Side-chain edits to a nanobody against serine acetyltransferase

The target is serine acetyltransferase from Eubacteriales, with the sequence: MEKNMIKSKKDLKEYIDADNGWMKTSGFKAKLIERLANYPTYELKKFTIYLRKQEYYINTANGSKIKGLLGLYYERKKNRLGMRLGIEIGPNCFGKGLTISHGGSIIVNSSVKAGEYCMLHGANCLGNNGSTNDAPILGNNVDVGIGAVIIGGVTVADNVKIGANAVVNRSITEEGSVYVGIPARKVDKSK

The starting nanobody, numbered sequentially along its chain, is: QVQLQESGGGLVQAGGSLRLSCAASGYTDSIDRMGWYRQAPGKEREFVAAITRKGYSNYADSVKGRFTISRDNAKNTVYLQMNSLKPEDTAVYYCAALPKGGSEYDYWGQGTQVTVSS

Predicted starting complex, target first:
Amino acid sequence: MEKNMIKSKKDLKEYIDADNGWMKTSGFKAKLIERLANYPTYELKKFTIYLRKQEYYINTANGSKIKGLLGLYYERKKNRLGMRLGIEIGPNCFGKGLTISHGGSIIVNSSVKAGEYCMLHGANCLGNNGSTNDAPILGNNVDVGIGAVIIGGVTVADNVKIGANAVVNRSITEEGSVYVGIPARKVDKSK
Amino acid sequence: QVQLQESGGGLVQAGGSLRLSCAASGYTDSIDRMGWYRQAPGKEREFVAAITRKGYSNYADSVKGRFTISRDNAKNTVYLQMNSLKPEDTAVYYCAALPKGGSEYDYWGQGTQVTVSS
Repeated sequence: MEKNMIKSKKDLKEYIDADNGWMKTSGFKAKLIERLANYPTYELKKFTIYLRKQEYYINTANGSKIKGLLGLYYERKKNRLGMRLGIEIGPNCFGKGLTISHGGSIIVNSSVKAGEYCMLHGANCLGNNGSTNDAPILGNNVDVGIGAVIIGGVTVADNVKIGANAVVNRSITEEGSVYVGIPARKVDKSK
Repeated sequence: QVQLQESGGGLVQAGGSLRLSCAASGYTDSIDRMGWYRQAPGKEREFVAAITRKGYSNYADSVKGRFTISRDNAKNTVYLQMNSLKPEDTAVYYCAALPKGGSEYDYWGQGTQVTVSS
């Protein structure tokens, strides 16, 4: 079973290509304009590139001092850019296809594990609850709305959508469900 | 109504290995996540590792790279492979289960002693 880790140069390319997929810019002119104007999305995509390079070097170091130093180099670049964007995300938390839609305070505990194609819309906290060191575990395709918080040793099932400013403090086991509010509650589909 | 039974503890020299097992019985479909906590004499109980039904695992920093948690869903059993053991790993190890819809581990085993001698 693949454990959402970058273990080769091939994996690294796959993760970088999958991250921020719908926000990709194509074409030389568009890429130049994006860079010159320093669009927020340009900076966000740079953050994920540094994150994935850090993951590659730490995961493949196998005692190599040179790869260890390259891991620290990309960690530093990621951390410096992260402090400017308000983003703290450690290596090996997210599978491929992570999308970060907006900057702002995004804080992810280093023990968080999340699947593929998760989306963080900004102003998010994924952390322990202060009582234990347990961190959230998210499935695939989890959509974390702007301002939403997930705290504690909770599990969030695949394809769950978490509404803006929701606070999730209990596990969500029903795949594809929508939760909103403080504390987060399942949305009743019956209208 | 879930019962957890640990096994596999014992005495081992530093650098050695042990494999703990935790078998769940009863209404096991009500379990979301299973894991291990440990408590050394005079210290607070601390998180060690946890694993979901889908196989996603999470570890305390102090055991990353040395311990591996795994799960056999057919047997409702969770394993903790403990390698490169240190005297600091000496503790009673408790199996715990987090129920569906819960935020706290409500089911606990009786514990199994692990002693690592120098």

All structures and outcomes here come from computation, and no affinity has been measured.

Modeling suggests that, upon Tyr105Asn in CDR3, the binder loses much of its affinity for the target. Tyr105 only grazes target Asp134, and the asparagine candidate has no reliable bound pose. The aromatic ring may matter more than its faint contact implies. The starting design remains the parent sequence.

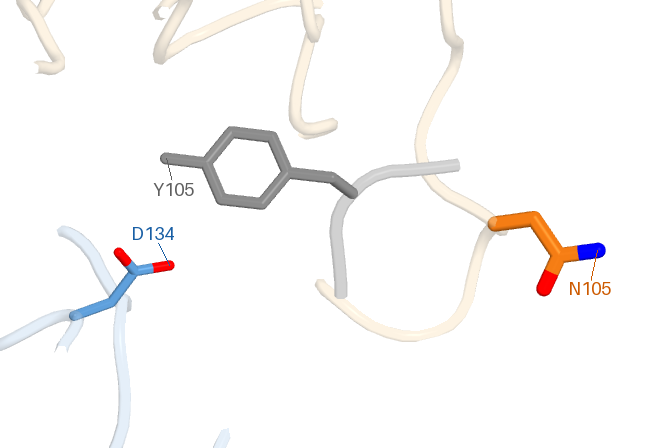
Tyr105Asn is overlaid on the parent pose near target Asp134, with the old side chain gray, the new one orange and target residues blue. Throughout, dashed lines are the polar contacts of just the one model drawn; the text goes by what most predictions agree on, which may be fewer bonds.

Against the parent sequence, Ser57Thr in CDR2 is predicted to leave the nanobody a poorer binder. Ser57 lies at the edge of contact with target Lys113. Threonine keeps the hydroxyl and adds a methyl group, yet the complex can no longer be placed with confidence, so this position may tolerate little extra bulk.

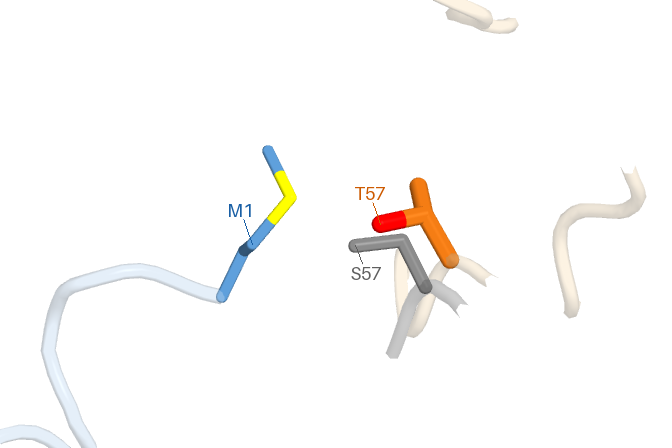
Ser57Thr is shown with target Met1.

The Arg33Ile+Tyr59Thr candidate is assessed next, and its computed binding is far weaker than that of the parent sequence. Arg33 in CDR1 rests against target Ile137 and Gly153 and hydrogen-bonds to Thr155 and the backbone of Gly153 and Val154, whereas Tyr59 in CDR2 only brushes target Ser111. No dependable pose remains. Isoleucine cannot supply arginine's hydrogen bonds, which makes it the likelier cause, but the edits are not tested separately.

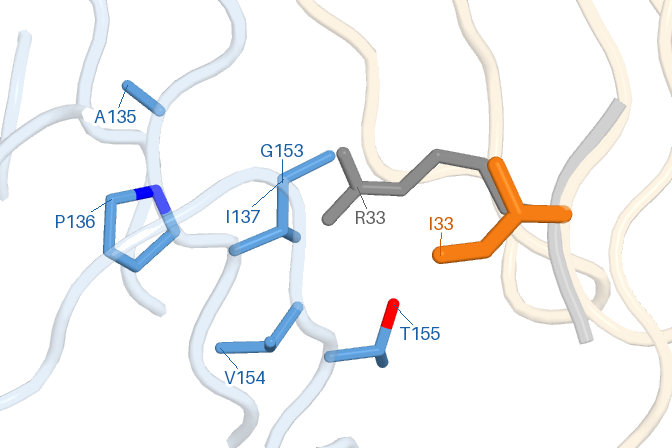
Arg33Ile is overlaid on the parent pose beside target Ile137, Gly153, Val154 and Thr155.

In simulations of the complex, the Ser57Gln candidate binds far less favorably than the parent sequence. Serine's marginal contact with target Lys113 gives way to an uncertain pose. Both threonine and glutamine are polar and larger than serine, which suggests that size is the difficulty.

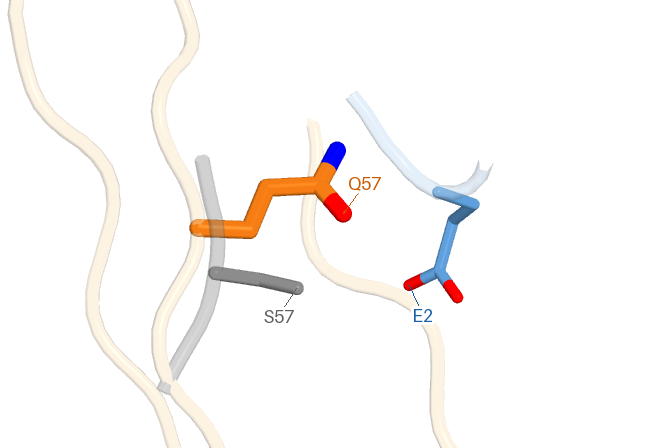
Ser57Gln is shown with target Glu2.

Leu98Lys in CDR3 is predicted to render the binder much less potent at binding the target. Leu98 sits just within reach of target Gly153 and Ser171, and the lysine candidate finds no settled pose. A positive charge may be costly beside these uncharged residues.

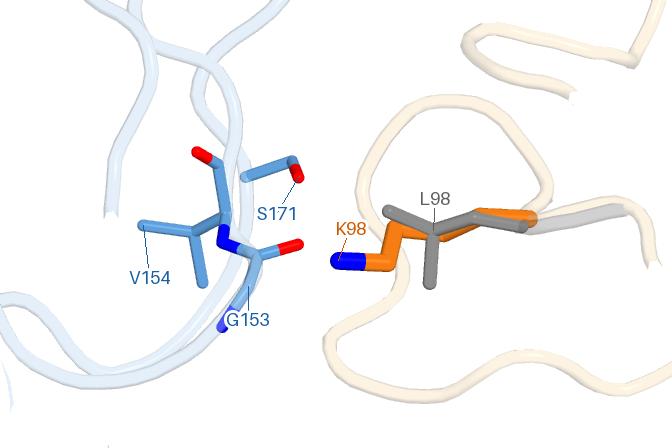
Leu98Lys is overlaid on the parent pose near target Gly153, Val154 and Ser171.

Modeling suggests that, upon Met34Thr in CDR1, the binder gains affinity. Neither side chain makes lasting contact with the target. Elsewhere, binder Asn58 gains a hydrogen bond to target Asp134 and stops packing against Ser111, while the backbone of binder Gly102 loses a hydrogen bond to target Ser171. Position 34 usually faces the nanobody core, so the effect is probably an indirect adjustment of the loops. This candidate becomes the parent sequence.

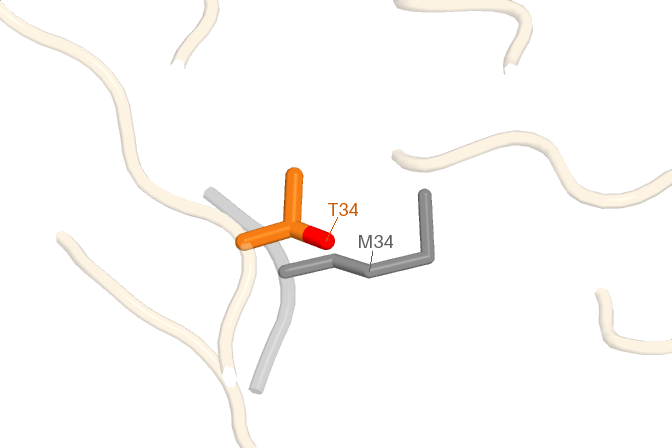
Met34Thr is shown with no target residue close enough to draw.

Against the new parent sequence, Gly101Ile in CDR3 is predicted to leave the nanobody a much poorer binder. The backbone of Gly101 hydrogen-bonds to target Arg170, but with isoleucine the binding mode is unresolved. Glycine may allow a loop shape or close approach that a side chain hinders.

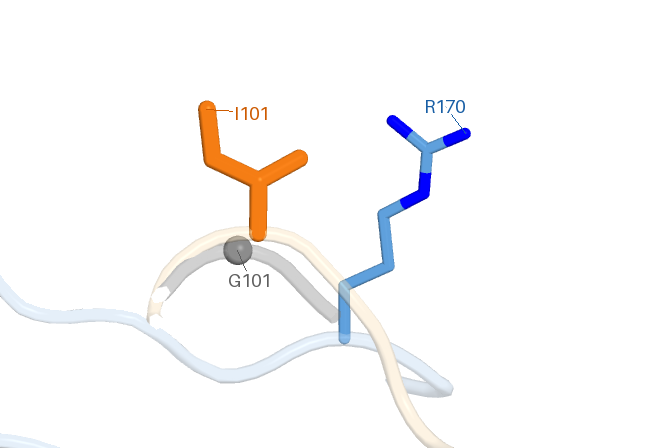
Gly101Ile is shown with target Arg170.

For the Lys54Asn candidate, computed binding is far weaker than that of the parent sequence. Lys54 in CDR2 forms a salt bridge with target Glu175. Asparagine is shorter and neutral, and no trustworthy pose results, consistent with a need for lysine's particular reach and charge.

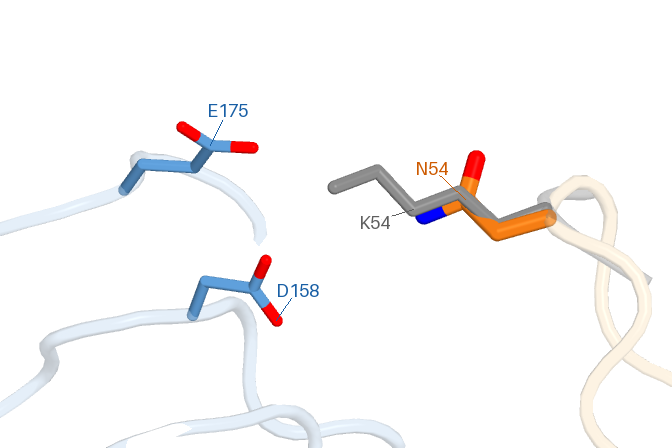
Lys54Asn is shown with target Asp158 and Glu175.

In simulations, the Asn58Leu+Gly101Asp candidate binds far less favorably than the parent sequence. Asn58 in CDR2 hydrogen-bonds to target Asp134 and the backbone of Ser111 and Ala135, and lies against Lys113 and Ile137. Leucine is similar in size but has no polar group for those bonds, while aspartate replaces the glycine whose backbone binds target Arg170. The pose becomes unreliable, and either edit could be responsible.

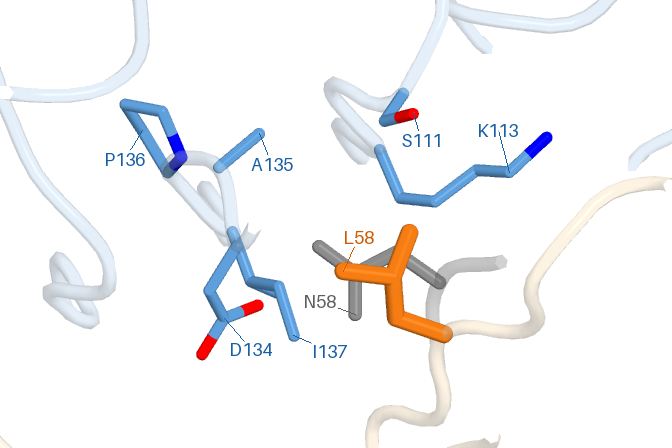
Asn58Leu is shown with target Ser111, Lys113, Asp134, Ala135 and Ile137.

Tyr56Leu in CDR2 is predicted to render the binder more potent at binding the target. Tyrosine contacts target Met1 and Ile137, and leucine keeps only Ile137, while binder Leu98 now settles against target Gly153. A compact aliphatic side chain plausibly fits the hydrophobic Ile137 better and lets the binder seat more closely. The edit joins Met34Thr in the parent sequence.

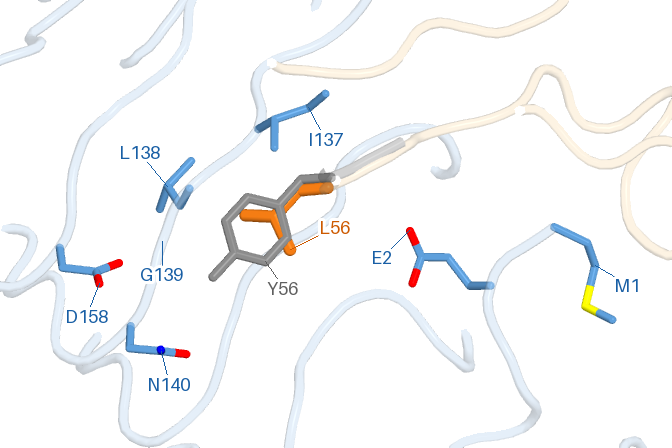
Tyr56Leu is shown with target residues including Met1 and Ile137.

Modeling suggests that, upon Tyr105Lys, the binder loses a great deal of affinity. In this parent sequence, Tyr105 both leans on target Asp134 and hydrogen-bonds to it. Lysine could in principle pair with that aspartate, but no convincing pose emerges. As with asparagine, a polar group seems not to replace the rigid ring and its hydroxyl.

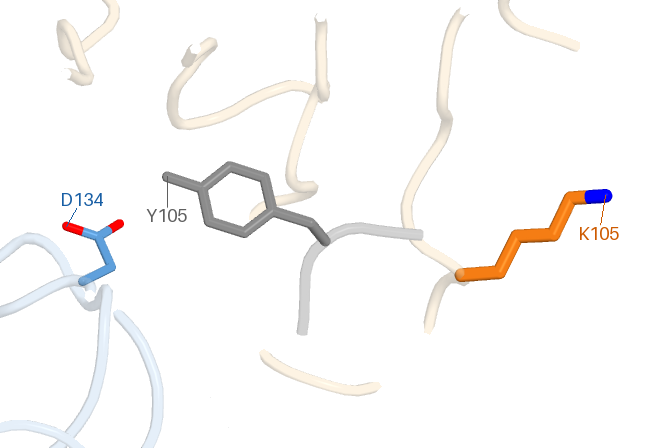
Tyr105Lys is overlaid on the parent pose near target Asp134.

Against the parent sequence, Leu98Gln is predicted to leave the nanobody a better binder. Leucine only packs against target Gly153, whereas glutamine hydrogen-bonds to that residue's backbone and to Ser171. Binder Lys54 also gains a salt bridge with target Asp158, and binder Gly102 gains backbone hydrogen bonds with target Ser171. In exchange, binder Asp32 loses its hydrogen bonds to target Thr155 and Ser171, and binder Glu104 its bond to target Ser131. Given the lysine result, this site appears to favor a neutral group that can both donate and accept hydrogen bonds. The edit is carried forward.

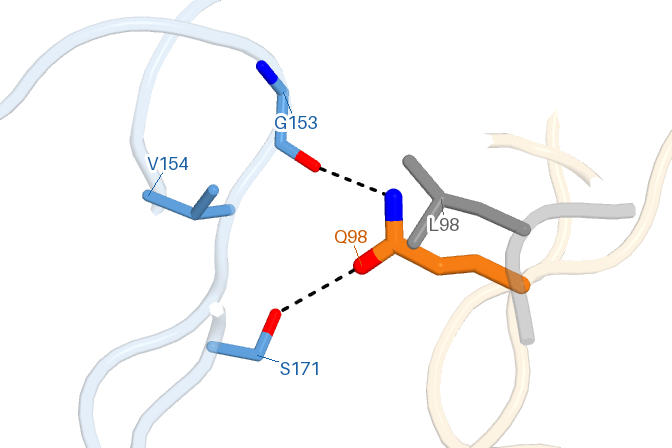
Leu98Gln is shown with target Gly153, Val154 and Ser171.

The Asp32Tyr candidate, edited in CDR1, has computed binding far weaker than that of the parent sequence. Asp32 now only skims target Thr155, Ser171 and Thr173, and with tyrosine the complex has no well-defined pose. Losing such slight contacts does not explain the drop, although the ring may be hard to accommodate with the loops as they stand.

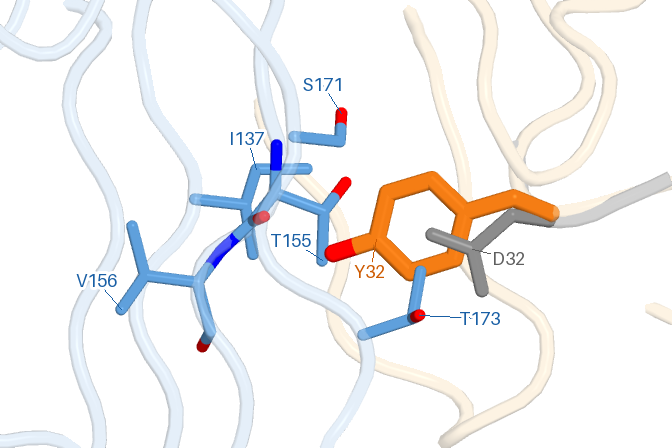
Asp32Tyr is overlaid on the parent pose near target Thr155, Ser171 and Thr173.

In simulations, the Pro99Ala candidate binds about as favorably as the parent sequence. Neither residue at this CDR3 position touches the target consistently, and a new hydrogen bond from binder Ser57 to target Glu2 brings no clear benefit. Proline's rigidity seems dispensable here, but the edit is not adopted.

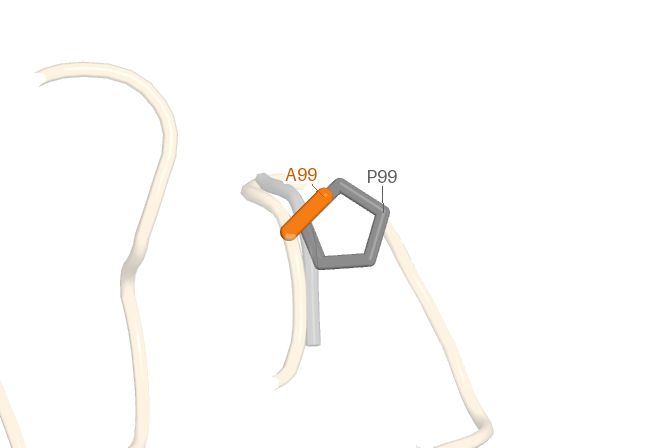
Pro99Ala is shown with no target residue within drawing range.

Lys54Arg+Tyr105Arg is predicted to render the binder much less potent. In the parent sequence, Lys54 forms salt bridges with target Asp158 and Glu175, and Tyr105 packs and hydrogen-bonds with target Asp134. Although both arginines are introduced near acidic residues, no credible pose is found. Losing Tyr105 could suffice, given its other replacements, so the effect of arginine at position 54 remains unknown.

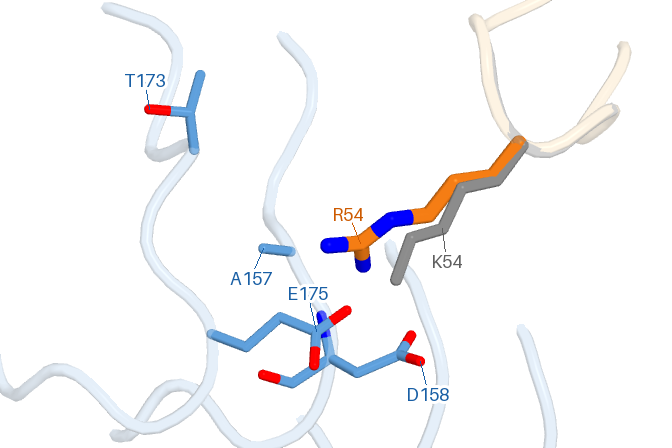
Lys54Arg is overlaid on the parent pose near target Asp158, Thr173 and Glu175.

Modeling suggests that, upon Gly101Asp alone, the binder loses affinity. Gly101 here makes only glancing contact with target Arg170, Ser171 and Thr173, and aspartate adds a hydrogen bond to Thr173. That bond apparently does not repay the cost of replacing glycine, which agrees with the isoleucine result. The parent sequence is kept.

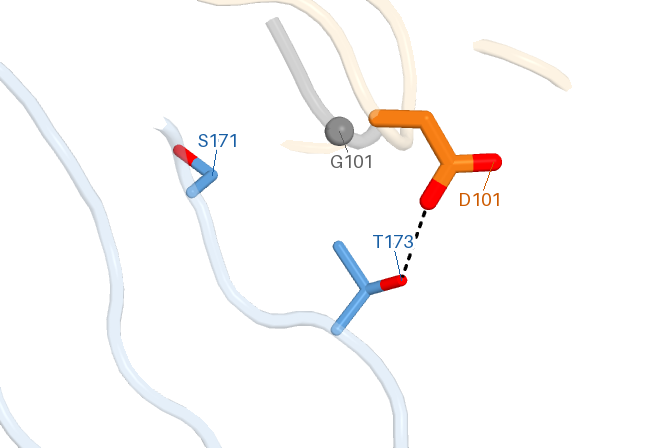
Gly101Asp is shown with target Ser171 and Thr173.

Against the parent sequence, Lys100Ser in CDR3 is predicted to leave binding essentially unchanged. Lysine lies against target Thr173, which the shorter serine scarcely reaches. That contact and the positive charge seem to contribute little, and the parent sequence retains lysine.

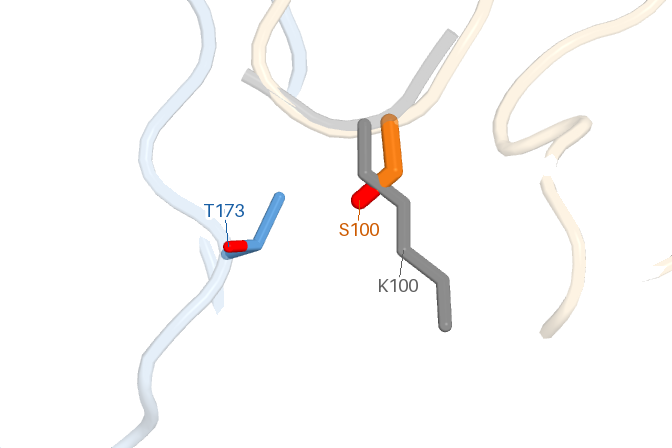
Lys100Ser is shown with target Thr173.

For the Asp32Tyr+Pro99Ala candidate, computed binding is stronger than that of the parent sequence. Tyr32 packs across target Thr155, Ser171 and Thr173, which aspartate hardly reaches, while Ala99 stays out of steady contact. In the binder's framework, Tyr37 gains packing with target Asp134 and Phe47 a backbone-to-backbone hydrogen bond with target Thr132. Binder Leu56 also reaches target Lys113, while binder Thr52 and Ser103 lose their packing with target Thr155 and Arg170, respectively. On the same parent sequence, Asp32Tyr alone is strongly unfavorable and Pro99Ala alone is neutral, so the gain belongs to the pair. Removing proline may free CDR3 to make room for the ring. Both edits are kept.

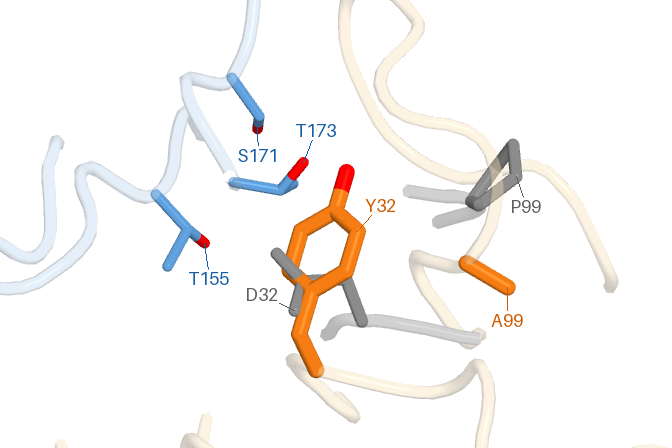
Asp32Tyr+Pro99Ala is shown with target Thr155, Ser171 and Thr173.

This candidate is the best overall. It carries Asp32Tyr+Met34Thr+Tyr56Leu+Leu98Gln+Pro99Ala, has a confidently modeled interface and is predicted to bind far better than the starting design.

Its sequence is: QVQLQESGGGLVQAGGSLRLSCAASGYTDSIYRTGWYRQAPGKEREFVAAITRKGLSNYADSVKGRFTISRDNAKNTVYLQMNSLKPEDTAVYYCAAQAKGGSEYDYWGQGTQVTVSS

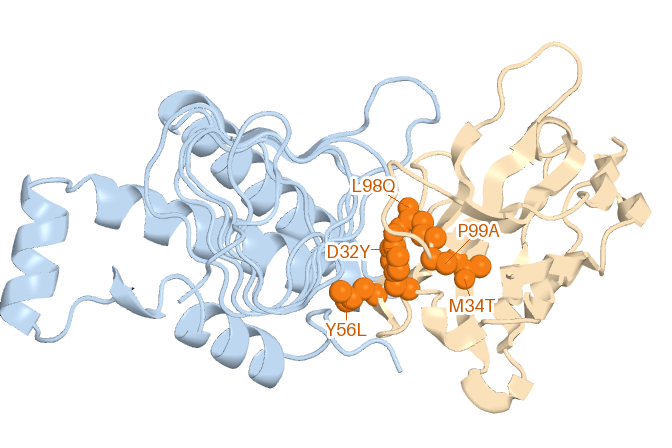
The final complex is shown with the target pale blue, the binder pale orange and the side chains that differ from the start as orange spheres.

On this loop-rich target surface, the predictions favor well-placed hydrogen bonds around a modest hydrophobic patch. Target Ile137 is covered by binder Arg33, Thr52, Leu56 and Asn58, with leucine preferred over tyrosine at 56. Target Asp134 takes a salt bridge from binder Arg33 and hydrogen bonds from binder Tyr37 and Tyr105, while target Asp158 and Glu175 pair with binder Lys54. Exposed target backbone suits the binder's polar side chains: Arg33 at Ala135 and Val154, Asn58 at Ser111 and Ala135, and the neutral Gln98 at Gly153. Target Thr155, Ser171 and Thr173 accept a tyrosine at binder position 32 when alanine replaces Pro99, and threonine is favored at binder position 34 despite making no steady contact.

The predictions disfavor enlarging binder Ser57 or Gly101, placing lysine at 98, exchanging Lys54 for asparagine, and replacing Tyr105, even with a residue whose charge complements target Asp134. They also argue for keeping the binder's polar Arg33 and Asn58, though that evidence comes only from their contacts and from paired edits.